# Reading a nanobody interface, mutation by mutation

The target is a Clostridium acetyltransferase (GNAT) domain-containing protein: MKNEFRLANKKDIDNILSIFFSAVENMKNLGINQWDELYPNEDVIRNDIENNKMYILTINDTPVATIVMNEEHDKEYNDLNWKYDFKEASGKVSIIHRVCVDPNIQGKGIGKKIVMLGEEELIKQGYCAIRLDAFSQNPFALKLYSCLNYLYVGDVQFRKGKFHCFEKKL

The starting binder is a nanobody (VHH): QVQLVESGGGLVQAGDSLRLSCAASGRIDGTYALGWFRQAPGKERERVASISWISLKTDYADSVKGRFTISRDNAKRTLYLQMNTLKPEDTAVYYCAAFVGKSKEYWGQGTQVTVSS

Structure prediction before any mutation:
């Protein structure tokens, strides 16, 4: 069995889109309305891939999970009291987005694994901290980040509702 | 910030066609989707059609599929909704929308479409 954590490329696009489609449908069936037909759409996902910001976990060359790691955030983050404030001294902070696990691959810790692999990659790239937001009505995401020792720092309001914001020092 | 202005609404008879236009101005950085929404009296606003910003992939509500067509003219910065075979059930205020990042929704003021039987 061959596991690989790597940047997504153009050859992966169809498989990645299928993962997101399946995840959105699965969450809708569970009453977790964090994603929809508008977001994330194909253009968002293609942009992540083309700018080398999406990593994937593969099992036997088949993508099973995604993670986007960049430095982009919505302005609502500016109103939060982040614990690792690098005001005068430059510190490099990454933002995690669009963590997605294929619901058809029974999740034996795949979400935890891809986030831990992402953390290791960000350390290699010189990042000092990670920030992210998780939908308040998605218990699986909230449990994931709690189990990985992410620190709650406050809430933001987005289109789909309230999101809890977390931070972790690397 | 994006500014959106709808036009082209009006009173028509069942079976008629109308074309709605939405002129966009301002900064469009980070836009990933545009759409048409409608709200009938006493009802929630519902999605009618959407189009992705770059790939131009379209999606339609089941109630309008095959009758309505969303399109975009990037050079004119205009979003269109061609509405064919109109029904009284299509009577609503129609809104143009742009979606940017996780939090930003920009809405026009709306244009009234009334379909008499």
């Amino acid at each position: 069995m061959k596991n690989e954590f790597r940047l997504a490329n153009k050859k992966d696009i169809d498989n990645i889109l299928s993962i997101f489609f399946s995840a959105v449908e699965n969450m809708k069936n569970l009453g977790i309305n964090q994603w929809d037909e508008l977001y994330p759409n194909e253009d968002v996902i293609r942009n992540d891939i083309e700018n080398n910001k999406m990593y994937i976990l593969t099992i036997n060359d088949t993508p099973v999970a995604t993670i986007v790691m960049n430095e982009e955030h919505d302005k609502e983050y500016n109103d939060l009291n982040w614990k690792y404030d690098f005001k005068e001294a430059s510190g490099k902070v990454s933002i995690i987005h669009r963590v997605c696990v294929d619901p058809n691959i029974q999740g034996k810790g795949i979400g935890k694994k891809i986030v831990m692999l992402g953390e290791e990659e960000l350390i290699k790239q010189g990042y000092c901290a990670i920030r992210l937001d998780a939908f308040s009505q998605n218990p699986f995401a909230l449990k994931l980040y709690s189990c990985l020792n992410y620190l709650y720092v406050g809430d933001v309001q987005f289109r789909k509702g309230k999101f809890h914001c977390f931070e972790k020092k690397l | 910030q994006v500014q959106l202005v709808e036009s082209g609404g009006g009173l028509v008879q069942a079976g008629d066609s109308l074309r709605l236009s939405c002129a966009a101005s301002g900064r469009i950085d980070g836009t990933y989707a545009l759409g048409w929404f409608r709200q009938a009296p006493g009802k929630e606003r519902e999605r009618v059609a959407s189009i992705s910003w770059i790939s131009l992939k379209t999606d339609y509500a089941d109630s309008v599929k095959g009758r309505f067509t969303i399109s975009r003219d990037n050079a004119k910065r205009t979003l269109y909704l061609q509405m064919n075979t109109l029904k009284p059930e299509d009577t609503a205020v129609y809104y143009c929308a742009a979606f940017v990042g996780k939090s930003k929704e920009y809405w026009g003021q709306g244009t009234q479409v009334t379909v008499s039987s």

Residues are numbered sequentially along each chain, not by an antibody scheme. On the target, the stretch from E37 to V44 meets mainly the binder's CDR1 and CDR2 loops, while D74, K75, E76, D133, F158 and R159 meet CDR3.

All structures and outcomes here come from computational prediction, not measurement. Each round mutates the best design so far, called the baseline.

## Round 1

Problem: Binder S103, in CDR3, hydrogen-bonds to target D74 and E76 and rests against F158. Sort S to K at position 103 by predicted binding: stronger, weaker or unchanged.

Solution: Weaker. The variant has no reliable pose, but lysine may be too long to replace serine's close hydrogen bonds.

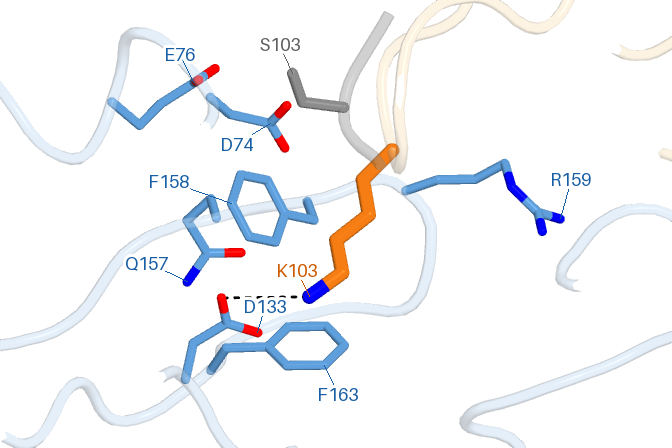
S to K at position 103 near target D74, E76 and F158, with the old side chain gray, the new one orange and target residues blue. These views use one predicted model apiece and draw its polar contacts as dashes; a bond that most other predictions lack is treated as absent in the text.

## Round 2

Problem: Binder S50, in CDR2, grazes target L38. Following S to Y at position 50, how does predicted binding compare with the baseline?

Solution: It is worse. The placement is uncertain, and there may be too little room for a ring.

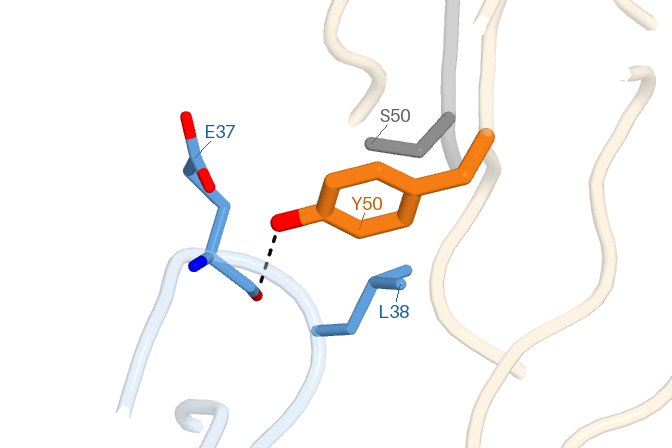
S to Y at position 50, beside target E37 and L38.

## Round 3

Problem: Binder Y32, in CDR1, lies against target L38, Y39 and V44 and has a backbone hydrogen bond to N41. Is predicted binding up, down or flat after Y to F at position 32?

Solution: Down. Phenylalanine keeps the same contacts, so they do not explain the drop. Since only the hydroxyl is removed, the position may prefer a ring with a polar group.

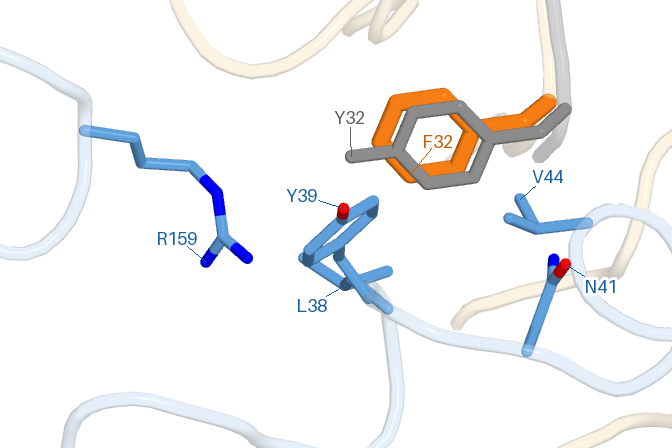
Y to F at position 32, among target L38, Y39, N41 and V44.

## Round 4

Problem: Binder S50 grazes target L38, S55 in CDR2 hydrogen-bonds to target D43, and E105 in CDR3 forms a salt bridge with target R159. Classify S to D at position 50, S to G at 55 and E to Y at 105, together, as affinity-enhancing, affinity-reducing or neutral.

Solution: Strongly affinity-reducing, by prediction, with no dependable pose. Removing a hydrogen-bonding hydroxyl and a paired charge could both hurt, but no single mutation can be blamed.

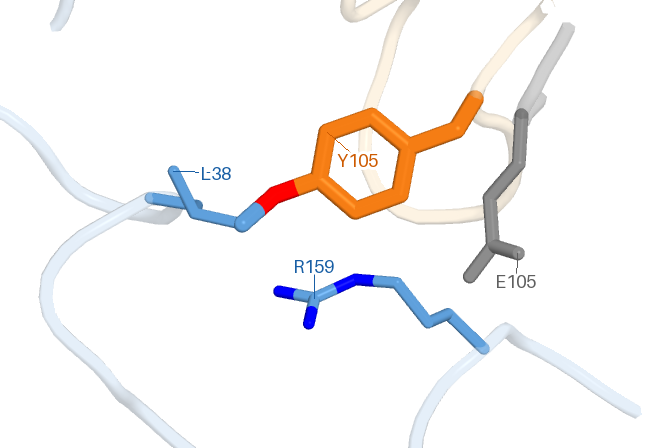
E to Y at position 105, near target L38 and R159.

## Round 5

Problem: Binder S103 hydrogen-bonds to target D74 and E76. Could S to D at position 103 weaken the interaction?

Solution: Yes, it is predicted to. No clear pose emerges, though a carboxylate would plausibly be repelled by those acids.

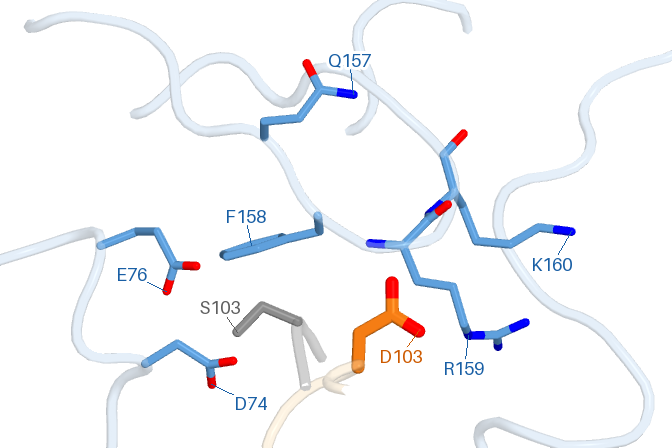
S to D at position 103, laid onto the earlier design's pose near target D74, E76 and F158.

## Round 6

Problem: Binder W53, in CDR2, hydrogen-bonds through its backbone to target D43. Does W to Y at position 53 retain, exceed or fall short of the baseline's predicted binding?

Solution: It exceeds it, and Y53 joins the baseline. The backbone bond persists, so the contacts leave the advantage of the smaller ring unexplained.

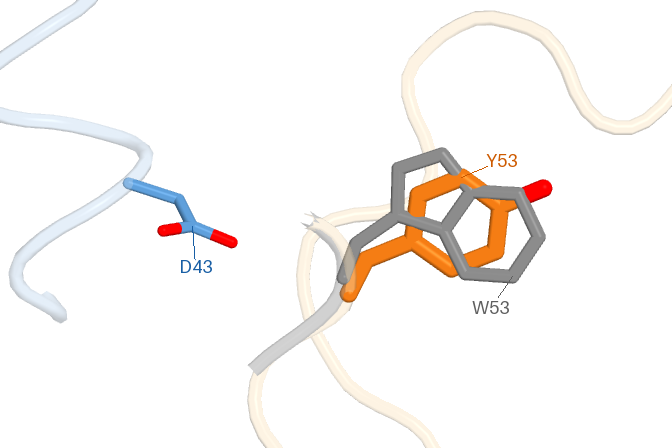
W to Y at position 53, beside target D43.

## Round 7

Problem: Binder Y32 sits against target L38, Y39 and V44. In CDR2, S52 skims target N41 and D43, and K57 now only brushes target E42. Do Y to S at position 32, S to R at 52 and K to Y at 57 together make a stronger, weaker or unchanged binder?

Solution: A far weaker one is predicted, and it cannot be placed reliably. Lost ring packing at 32 and crowding at 52 are possible causes that this round cannot separate.

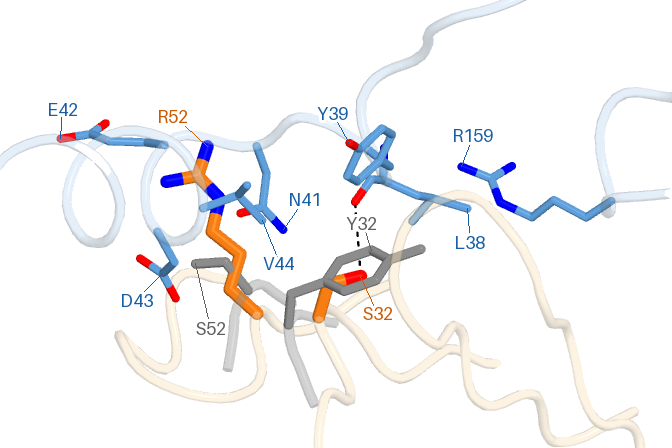
Y to S at position 32 and S to R at 52, near target L38, Y39, N41 and D43.

## Round 8

Problem: Binder S103 has polar partners in target D74 and E76 and an aromatic neighbor in F158. Following S to I at position 103, how does modelled binding compare with the baseline?

Solution: It is worse. Isoleucine packs against D74 and F158 without serine's hydrogen bonds, and binder K102 loses its backbone bond to D74. A salt bridge gained between binder E105 and target R159 apparently cannot compensate.

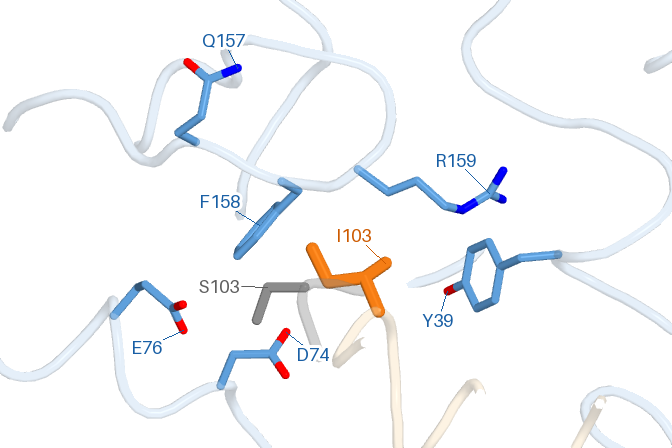
S to I at position 103, near target D74, E76 and F158.

## Round 9

Problem: The baseline still links binder S103 to target D74 and E76. Up, down or flat: predicted binding after S to R at position 103?

Solution: Down. Arginine reaches target D133 for a salt bridge and lies against F158, but serine's hydrogen bonds disappear, as does binder K102's backbone bond to D74. All four replacements suggest that a small hydroxyl suits this spot better than bulk or charge.

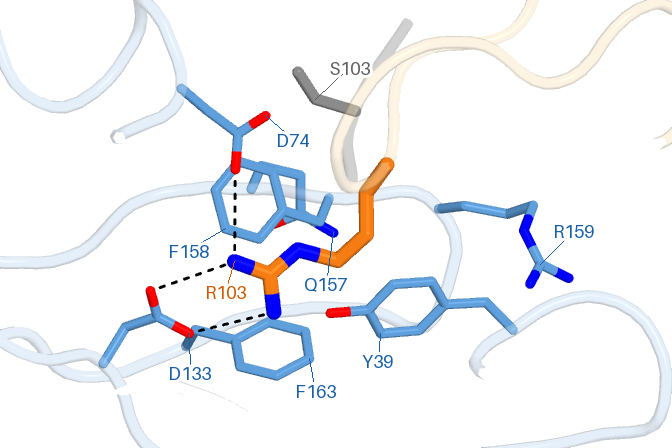
S to R at position 103, near target D74, D133 and F158.

## Round 10

Problem: Binder S52 makes only glancing contact with target N41 and D43. Classify S to G at position 52 as affinity-enhancing, affinity-reducing or neutral.

Solution: Affinity-enhancing in the prediction, so G52 is carried forward. Its contact stays faint, binder I54 stops packing against D43, and binder D59 is no longer close to the like charge of target E37. Glycine may let CDR2 settle more comfortably.

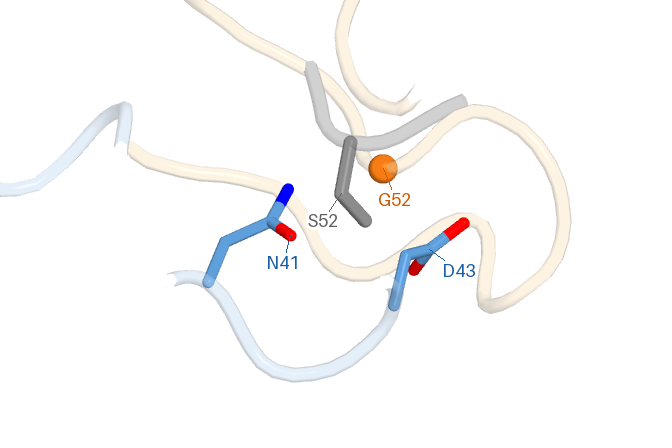
S to G at position 52, beside target N41 and D43.

## Round 11

Problem: Binder G52 skims target N41 and D43, Y53 bonds to D43 through its backbone, and G101 in CDR3 brushes target D74. Could G to K at position 52, Y to F at 53 and G to T at 101 together weaken the interaction?

Solution: Yes, the predicted loss is large. No trustworthy pose results. Replacing glycines may crowd or strain the loops, although each mutation's share is unknown.

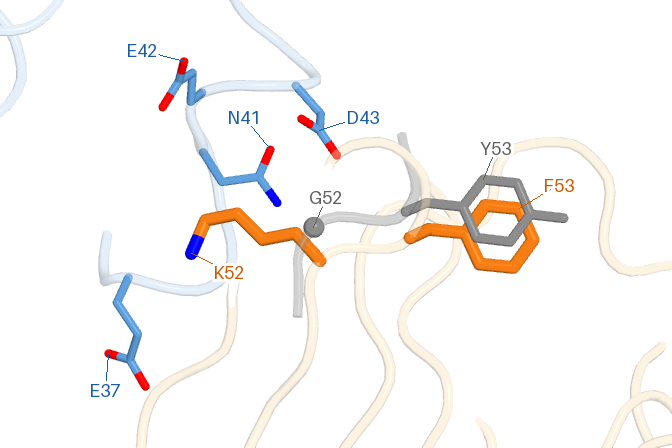
G to K at position 52 and Y to F at 53, near target N41, E42 and D43.

## Round 12

Problem: Binder K104, in CDR3, has no consistent target contact in this baseline. Does K to L at position 104 retain, exceed or fall short of its computed binding?

Solution: It falls short. Leucine just reaches target K75, and binder D59 again approaches target E37. These small shifts offer no clear explanation.

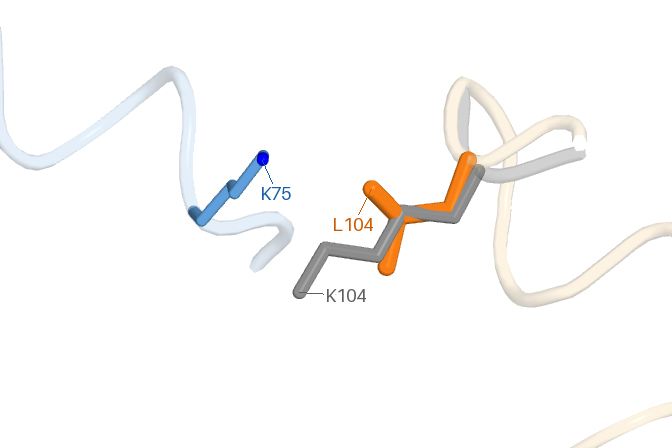
K to L at position 104, beside target K75.

## Round 13

Problem: Binder G101 lightly touches target D74. Sort G to S at position 101 by predicted binding: stronger, weaker or unchanged.

Solution: About unchanged, so G101 stays. Serine adds a hydrogen bond to D74 and binder S55 meets target E42, but binder F99 leaves target R159 and binder D59 nears target E37. The gains and losses may cancel.

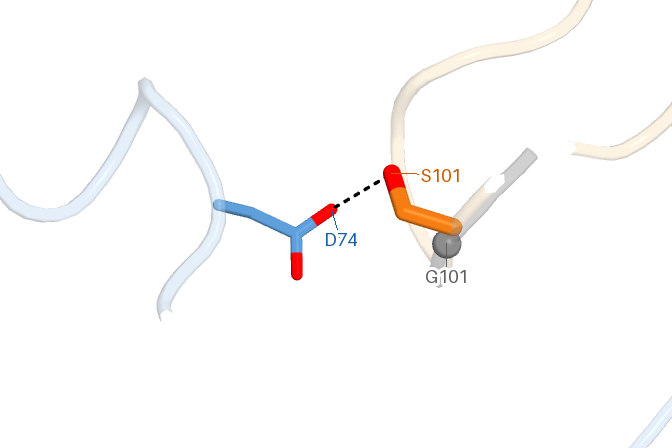
G to S at position 101, beside target D74.

## Round 14

Problem: Binder Y32 rests on target L38, Y39 and V44, with a backbone bond to N41. Following Y to H at position 32, how does predicted binding compare with the baseline?

Solution: It is better, and H32 is kept. Histidine retains the N41 and V44 contacts and trades the other packing for a hydrogen bond to the backbone of L38. Elsewhere, binder S103 loses its backbone bond to target D74. Together with round 3, this suggests that position 32 favors a ring able to hydrogen-bond.

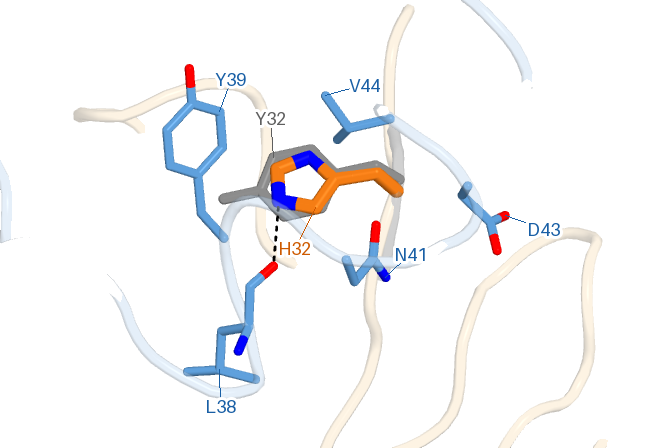
Y to H at position 32, among target L38, Y39, N41 and V44.

## Round 15

Problem: Binder K57 scarcely reaches target E42. Is predicted binding up, down or flat after K to R at position 57?

Solution: Flat, so the baseline keeps K57. Arginine forms a salt bridge with E42, but such pairs can add little when water competes for the charges.

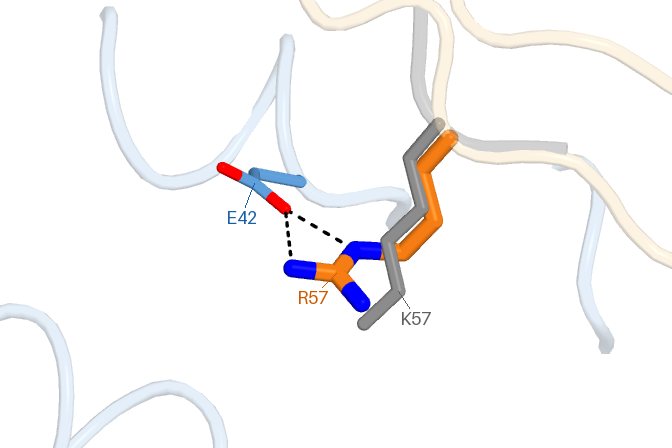
K to R at position 57, beside target E42.

## Round 16

Problem: Binder K57 brushes target E42, while neighboring T58 has no regular partner. In CDR3, K102 lies against target Y39 and F158, pairs with D133, and makes backbone hydrogen bonds to D74 and R159. Classify K to R at position 57, T to A at 58 and K to R at 102, together, as affinity-enhancing, affinity-reducing or neutral.

Solution: Affinity-enhancing by prediction, and all three are kept. R57 pairs with E42, and A58 makes no steady contact. R102 keeps the aromatic packing and forms salt bridges with both D74 and D133, though the backbone bonds go, as does binder F99's packing against R159.

Arginine's broad charged group plausibly suits a site flanked by acids. R57 alone is neutral, which hints at a role for R102, but A58 or the combination could also be responsible.

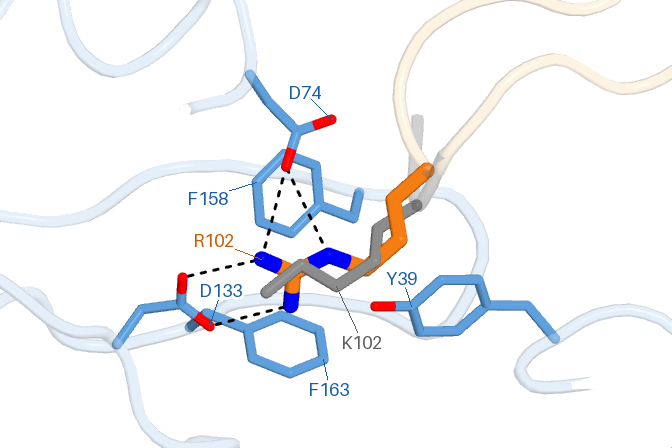
K to R at position 102, among target Y39, D74, D133 and F158.

## Round 17

Problem: Binder I54, in CDR2, hydrogen-bonds through its backbone to target D43. Does I to V at position 54 retain, exceed or fall short of the baseline's predicted binding?

Solution: It roughly retains it, and I54 stays. Valine makes the same backbone bond, which probably has no need of isoleucine's extra carbon.

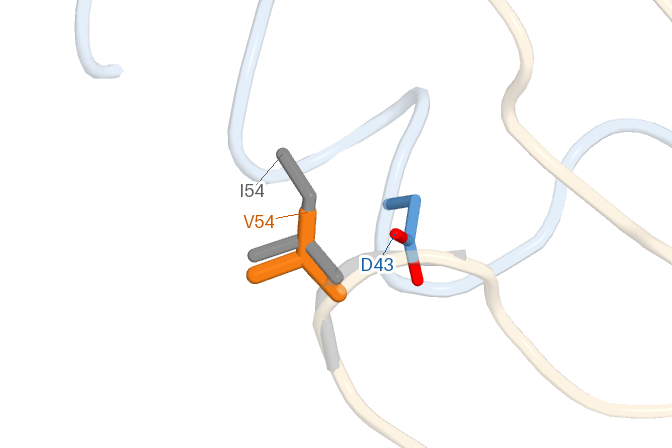
I to V at position 54, beside target D43.

## The resulting design

The best design overall comes from round 16: QVQLVESGGGLVQAGDSLRLSCAASGRIDGTHALGWFRQAPGKERERVASIGYISLRADYADSVKGRFTISRDNAKRTLYLQMNTLKPEDTAVYYCAAFVGRSKEYWGQGTQVTVSS

It carries Y to H at position 32, S to G at 52, W to Y at 53, K to R at 57, T to A at 58 and K to R at 102. Its predicted binding is far better than the starting nanobody's, and its interface is modelled with confidence.

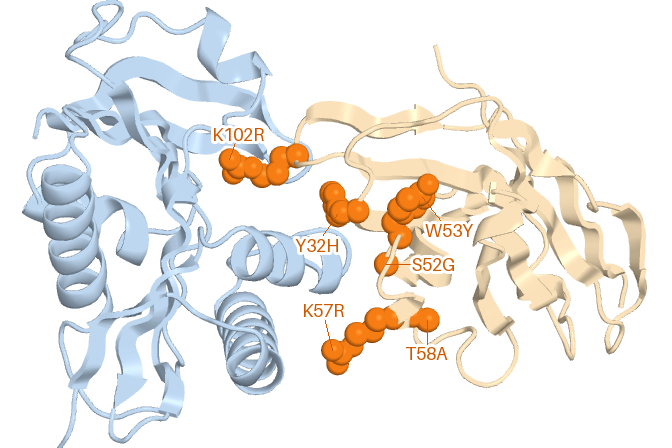
The final complex, with the target pale blue, the binder pale orange and side chains that differ from the start as orange spheres.

## What this target wants

The predictions favor a binder that meets this acidic surface with well-placed hydrogen bonds and positive charges. In CDR3, that means a long cation at 102, where arginine spans target D74 and D133 beside Y39 and F158, and a small hydroxyl at 103 for target D74 and E76. Binder F99 adds hydrophobic packing against target L38. In CDR1, they favor a polar ring at 32, with histidine the best of those tried.

In CDR2, positions 53 to 55 hold target D43 through backbone hydrogen bonds, helped by the S55 hydroxyl. Glycine is favored at 52 and tyrosine over tryptophan at 53, while isoleucine and valine serve alike at 54. Binder R57 and framework R47 pair with target E42 and E37 respectively, although R57 alone brings no predicted gain.

The predictions argue against bulk or charge at 103, tyrosine at 50, phenylalanine at 32 and leucine at 104. Long side chains at 52 are also suspect, though they appear only alongside other mutations. A new salt bridge or hydrogen bond is best judged together with the contacts it displaces.